Engineer: A tyrosine sits beside an arginine in a loop of our target, a MarR family DNA-binding transcriptional regulator from Ferrimonas.

The target sequence is MAQAQLSKLMDAVEIFRDVYSEIPPQTCLMFMQVCQEEGCSIKDLQERFEMSQASASRNARLLSDRVHSGRQGLGLVELRIDEQDYRIKRAYLTEKGREIRDRLTNIV

The starting 93-residue minibinder is PSPEEEERRLRRRYYRYLMYKLEELVELLDEMEKEGIDVGEARRKVKMYAEIAKGLNAKQLIKLIDIVEDFSFYNADYLARVIRRKRREGGGQ

How do they meet?

Analyst: Binder helix 1 lies against that loop pair, Y86 and R87, and the target's strand residues I81 and K89. Helix 3 faces the target's R58, R61, R66 and H68. All the complexes are models, and all outcomes are predicted from them, not measured.

Engineer: The binder's Y17 touches I81 and hydrogen-bonds to K89, while its D70 forms salt bridges with R61 and R66 and contacts H68 and S69. What do Y17M and D70T do?

Analyst: Predicted binding is reduced, so the start remains the working design. No reliable pose emerges. Losing either the ring or the charge could be responsible.

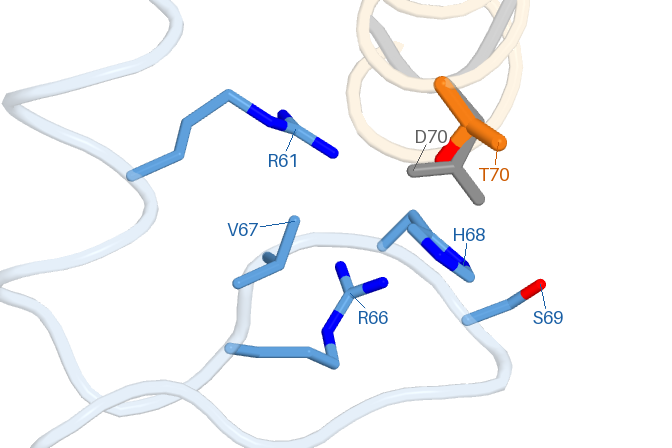
D70T on the earlier pose, with the old side chain gray, the new orange, and target R61, R66, V67, H68 and S69 blue. Each close-up shows one of several predicted models, with close polar atoms joined by dashes; the text counts only contacts that most of the models share.

Engineer: The binder's D66 also pairs with R66. What about D66E with D70L?

Analyst: This variant underperforms in silico. Its placement is uncertain, and the two effects cannot be separated.

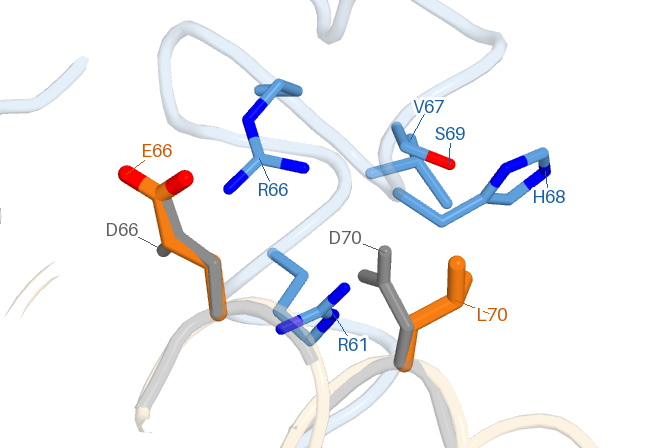
D66E and D70L on the earlier pose, near target R61, R66, V67, H68 and S69.

Engineer: K63, on binder helix 3, has no steady target contact. And K63D?

Analyst: It is expected to enhance affinity and joins the working design. D63 has no steady partner either, but an acid probably suits the basic surface better. The pose shifts: binder Y17 reaches R87 and binder I62 meets R66, while D70 loses hydrogen bonding to S69.

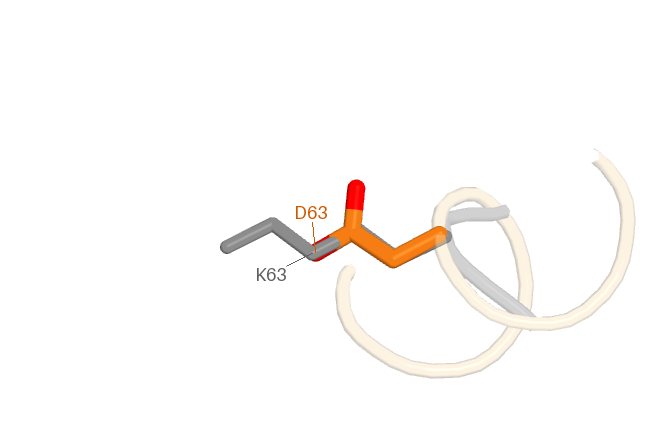
K63D, with the old binder laid onto the new pose.

Engineer: Binder I67 lacks a steady contact, and binder E69 starts out paired with R61 and K89. How do I67H and E69R fare?

Analyst: Predicted binding is sharply reduced, with no dependable pose. Repulsion between the new arginine and those basic residues is plausible, though I67H may contribute.

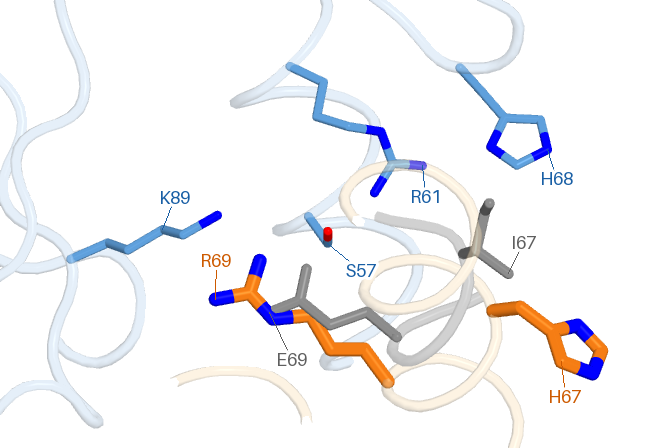
E69R and I67H with target S57, R61, H68 and K89.

Engineer: On helix 1, Y14 rests against the target's I81. What does Y14F do?

Analyst: The variant is expected to be a much weaker binder and cannot be placed confidently. Only a hydroxyl is removed, so it seems important, although the contacts do not show why.

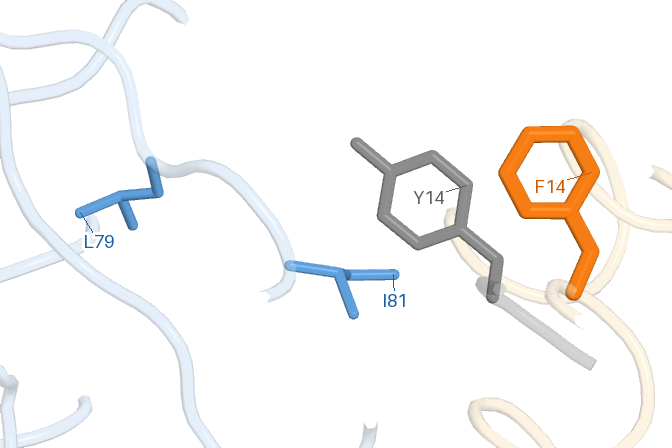
Y14F beside target L79 and I81.

Engineer: Binder Y17 now touches I81, R87 and K89, and binder F73 lies against the target's Q53, A54 and S57. Suppose we combine Y17R and F73N?

Analyst: The pair underperforms badly in silico, leaving the pose unresolved. Both aromatic rings go and a positive charge arrives near basic residues, any of which might hurt.

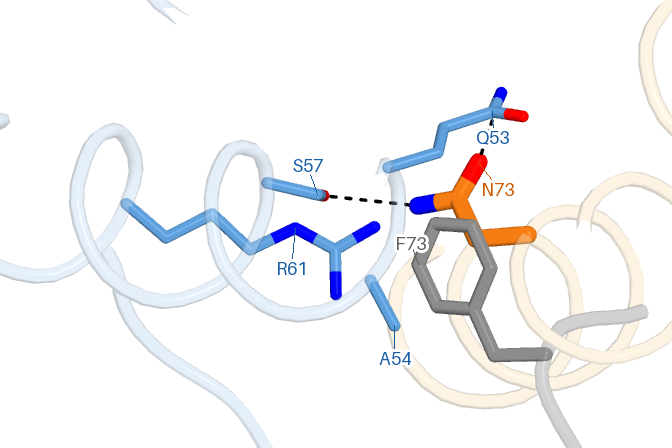
F73N with target Q53, A54, S57 and R61.

Engineer: What about F73D alone, facing that same target helix?

Analyst: Predicted binding is improved, and the mutation is kept. D73 touches A54, hydrogen-bonds to S57 and forms a salt bridge with R61, so it likely matches this polar patch better. Binder D63 and D77 also gain bridges to R66 and R58, respectively, while D66 lets go of R61.

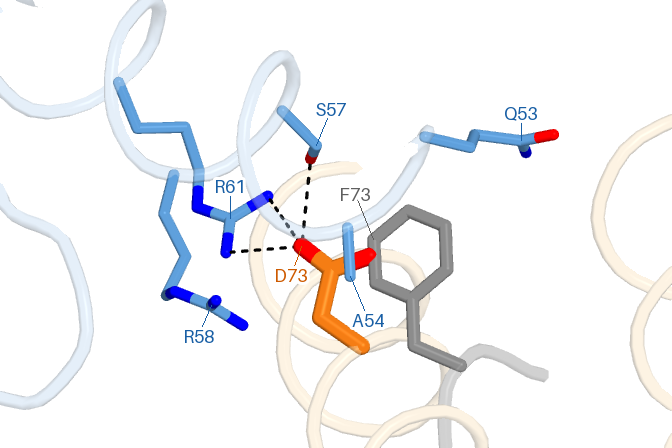
F73D with target Q53, A54, S57, R58 and R61.

Engineer: With D63 paired to R66 and D73 to R61, what follows from D63E and D73A?

Analyst: Together they are expected to reduce affinity. E63 only grazes the target's S69, and A73 retains just A54. The lost salt bridges and hydrogen bond probably account for it.

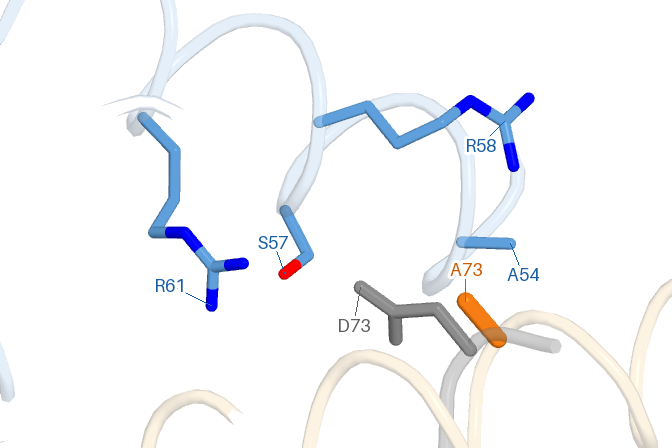
D73A with target A54, S57, R58 and R61.

Engineer: R16 on helix 1 leans on the target's Y86. How does R16K compare?

Analyst: It underperforms in silico. Lysine keeps both the charge and the Y86 contact, so the cause is unclear.

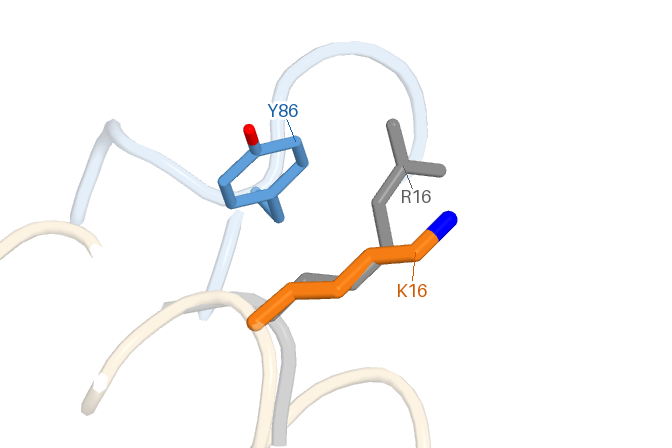
R16K beside target Y86.

Engineer: On helix 3, I62 touches R66 and D77 pairs with R58. What of I62V with D77F?

Analyst: Predicted binding is about unchanged, and the working design stays as it is. V62 loses R66, while F77 lies against the target's A54, S55 and R58. New packing may offset the lost interactions.

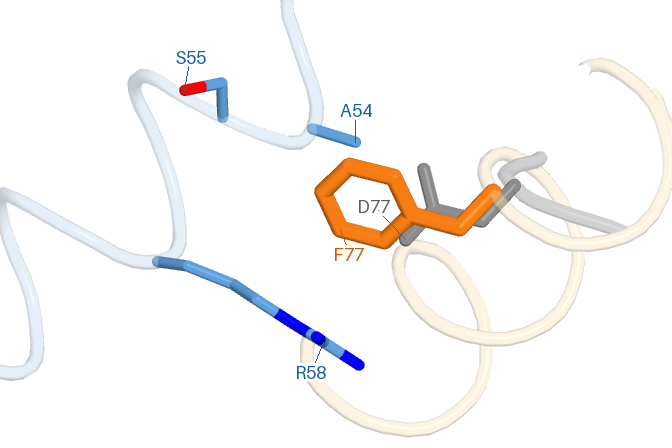
D77F with target A54, S55 and R58.

Engineer: R13 on helix 1 touches I81, hydrogen-bonds to its backbone and bridges to the target's E83. What happens with R13L?

Analyst: This is expected to be a stronger binder and becomes the working design. L13 nestles against I81, E83 and Y86, while binder R9 takes over the E83 bridge. The interface seemingly gains hydrophobic packing without giving up a charge pair.

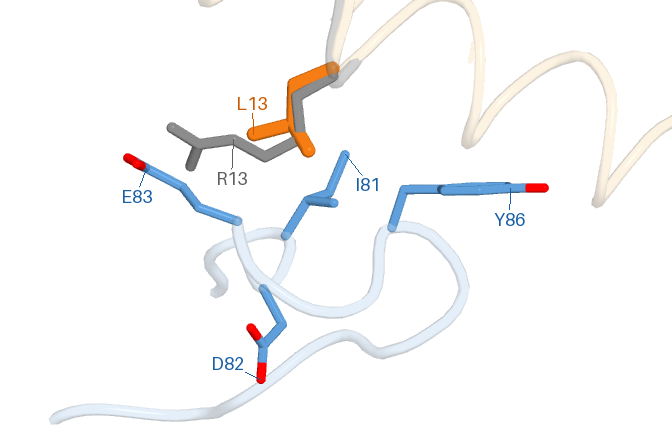
R13L with target I81, D82, E83 and Y86.

Engineer: Binder R16 still meets Y86, and I67 has no steady partner. How about R16Y and I67N?

Analyst: Predicted binding is reduced. Y16 stays against Y86, and N67 just brushes the target's S69. The contacts explain little, though asparagine is generally a poor helix former.

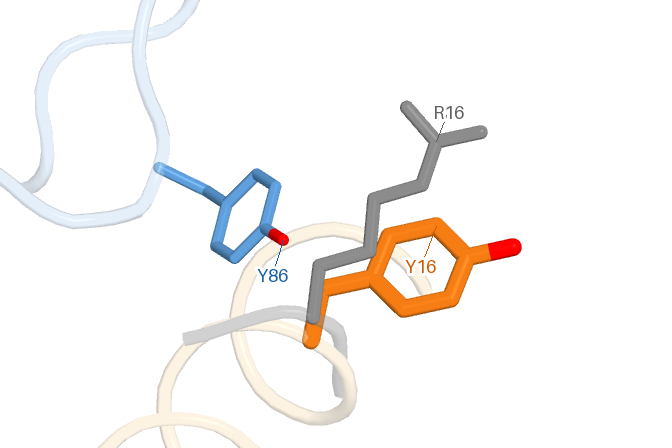
R16Y beside target Y86.

Engineer: Returning to binder Y14, against I81, what does Y14W give?

Analyst: It is expected to reduce affinity. Tryptophan reaches the target's L79, I81 and K89, but contacts rearrange elsewhere: L13 loses Y86, D77 loses R58, and binder E24 loses its hydrogen bond to Q53. The larger ring may disturb the overall fit.

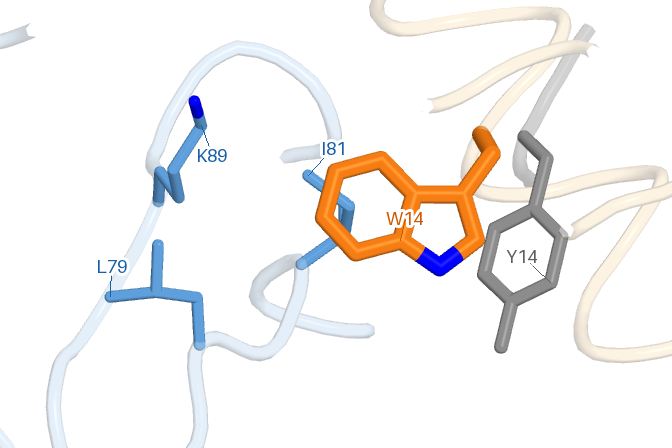
Y14W with target L79, I81 and K89.

Engineer: Y20 on helix 1 lies against Y86 and R87. And Y20D?

Analyst: Predicted binding falls steeply, and no trustworthy pose remains. This loop apparently needs the ring's broad surface more than a charge partner for R87.

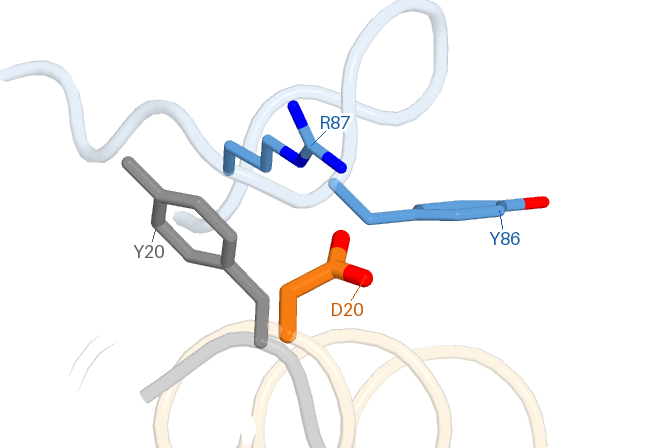
Y20D with target Y86 and R87.

Engineer: Binder R16 contacts Y86, and I62 contacts R66. What if R16K comes with I62L?

Analyst: The variant outperforms in silico, and both mutations carry forward. Each residue keeps its partner. Since R16K alone underperforms, leucine may fit R66 better, but I62L is never isolated and the background now includes L13.

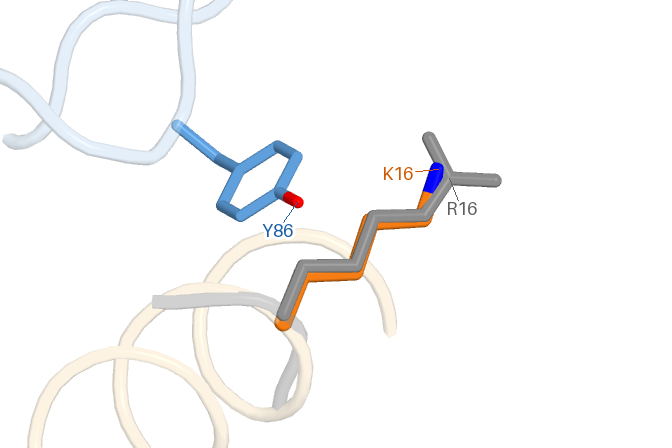
R16K next to target Y86.

Engineer: Y17 sits against I81, R87 and K89, while R43 on binder helix 2 has no steady contact. What about Y17Q with R43K?

Analyst: That is expected to be a weaker binder. Q17 keeps I81 and K89 and hydrogen-bonds to the Y86 backbone, but loses R87. K43 remains unengaged, making the missing ring the likelier cause.

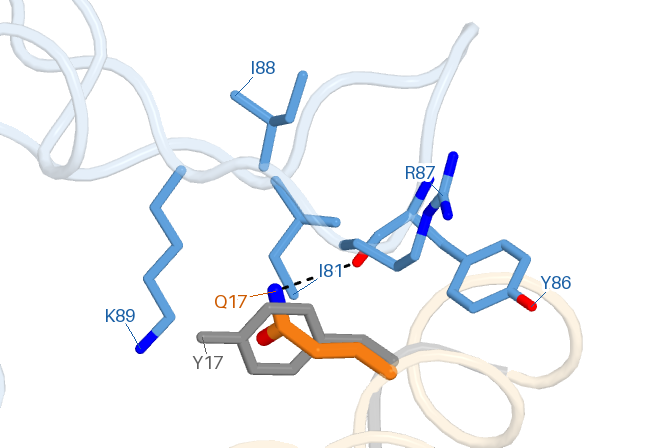
Y17Q with target I81, Y86, R87, I88 and K89.

Engineer: On helix 3, D70 now bridges to R61 and hydrogen-bonds to S69, and A76 hardly reaches A54. How do D70I and A76E do?

Analyst: Predicted binding is improved, and both are kept. I70 rests against R61 and H68, while E76 contacts Q53 and A54 and hydrogen-bonds to their backbone. Either may drive the gain, but position 70 evidently need not be acidic here.

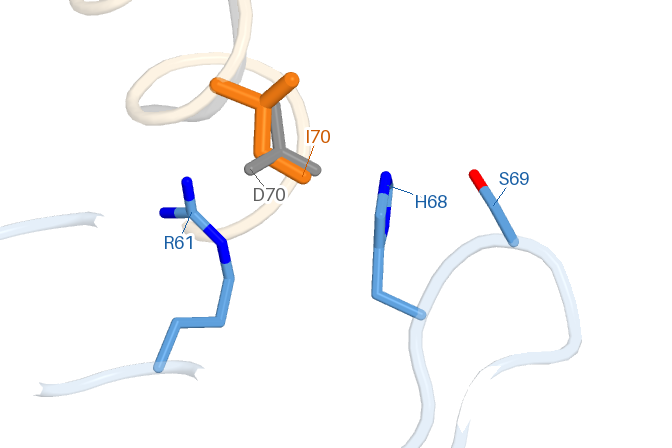
D70I with target R61, H68 and S69.

Engineer: Which design ranks best overall?

Analyst: The one carrying R13L, R16K, I62L, K63D, D70I, F73D and A76E. It far outperforms the start in silico, with a confidently modeled interface.

Its sequence is PSPEEEERRLRRLYYKYLMYKLEELVELLDEMEKEGIDVGEARRKVKMYAEIAKGLNAKQLLDLIDIVEIFSDYNEDYLARVIRRKRREGGGQ

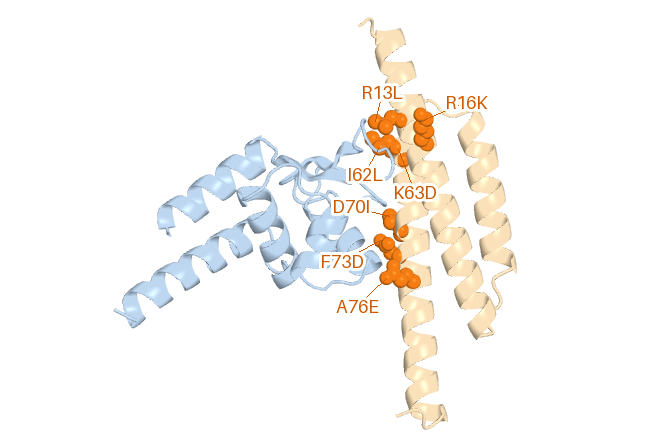
The final complex, with the target pale blue, the binder pale orange and side chains that differ from the start as orange spheres.

Engineer: So what does this target want from a binder?

Analyst: On helix 1, the predictions favor leucine at 13 and tyrosines at 14, 17 and 20, covering the target's I81, Y86, R87 and K89. Binder R9 pairs with E83, and K16 touches Y86, though that lysine is favored only in combination.

On helix 3, they favor acids facing basic residues: D63 and D66 for R66, E69 for K89, D73 for R61 and D77 for R58, though 77 may tolerate a ring. L62 and I70 add packing and E76 adds backbone hydrogen bonds, each supported only by paired mutations.

The predictions argue against replacing those tyrosines, even with another aromatic at 14, and against positive charge at 63 or, probably, 69.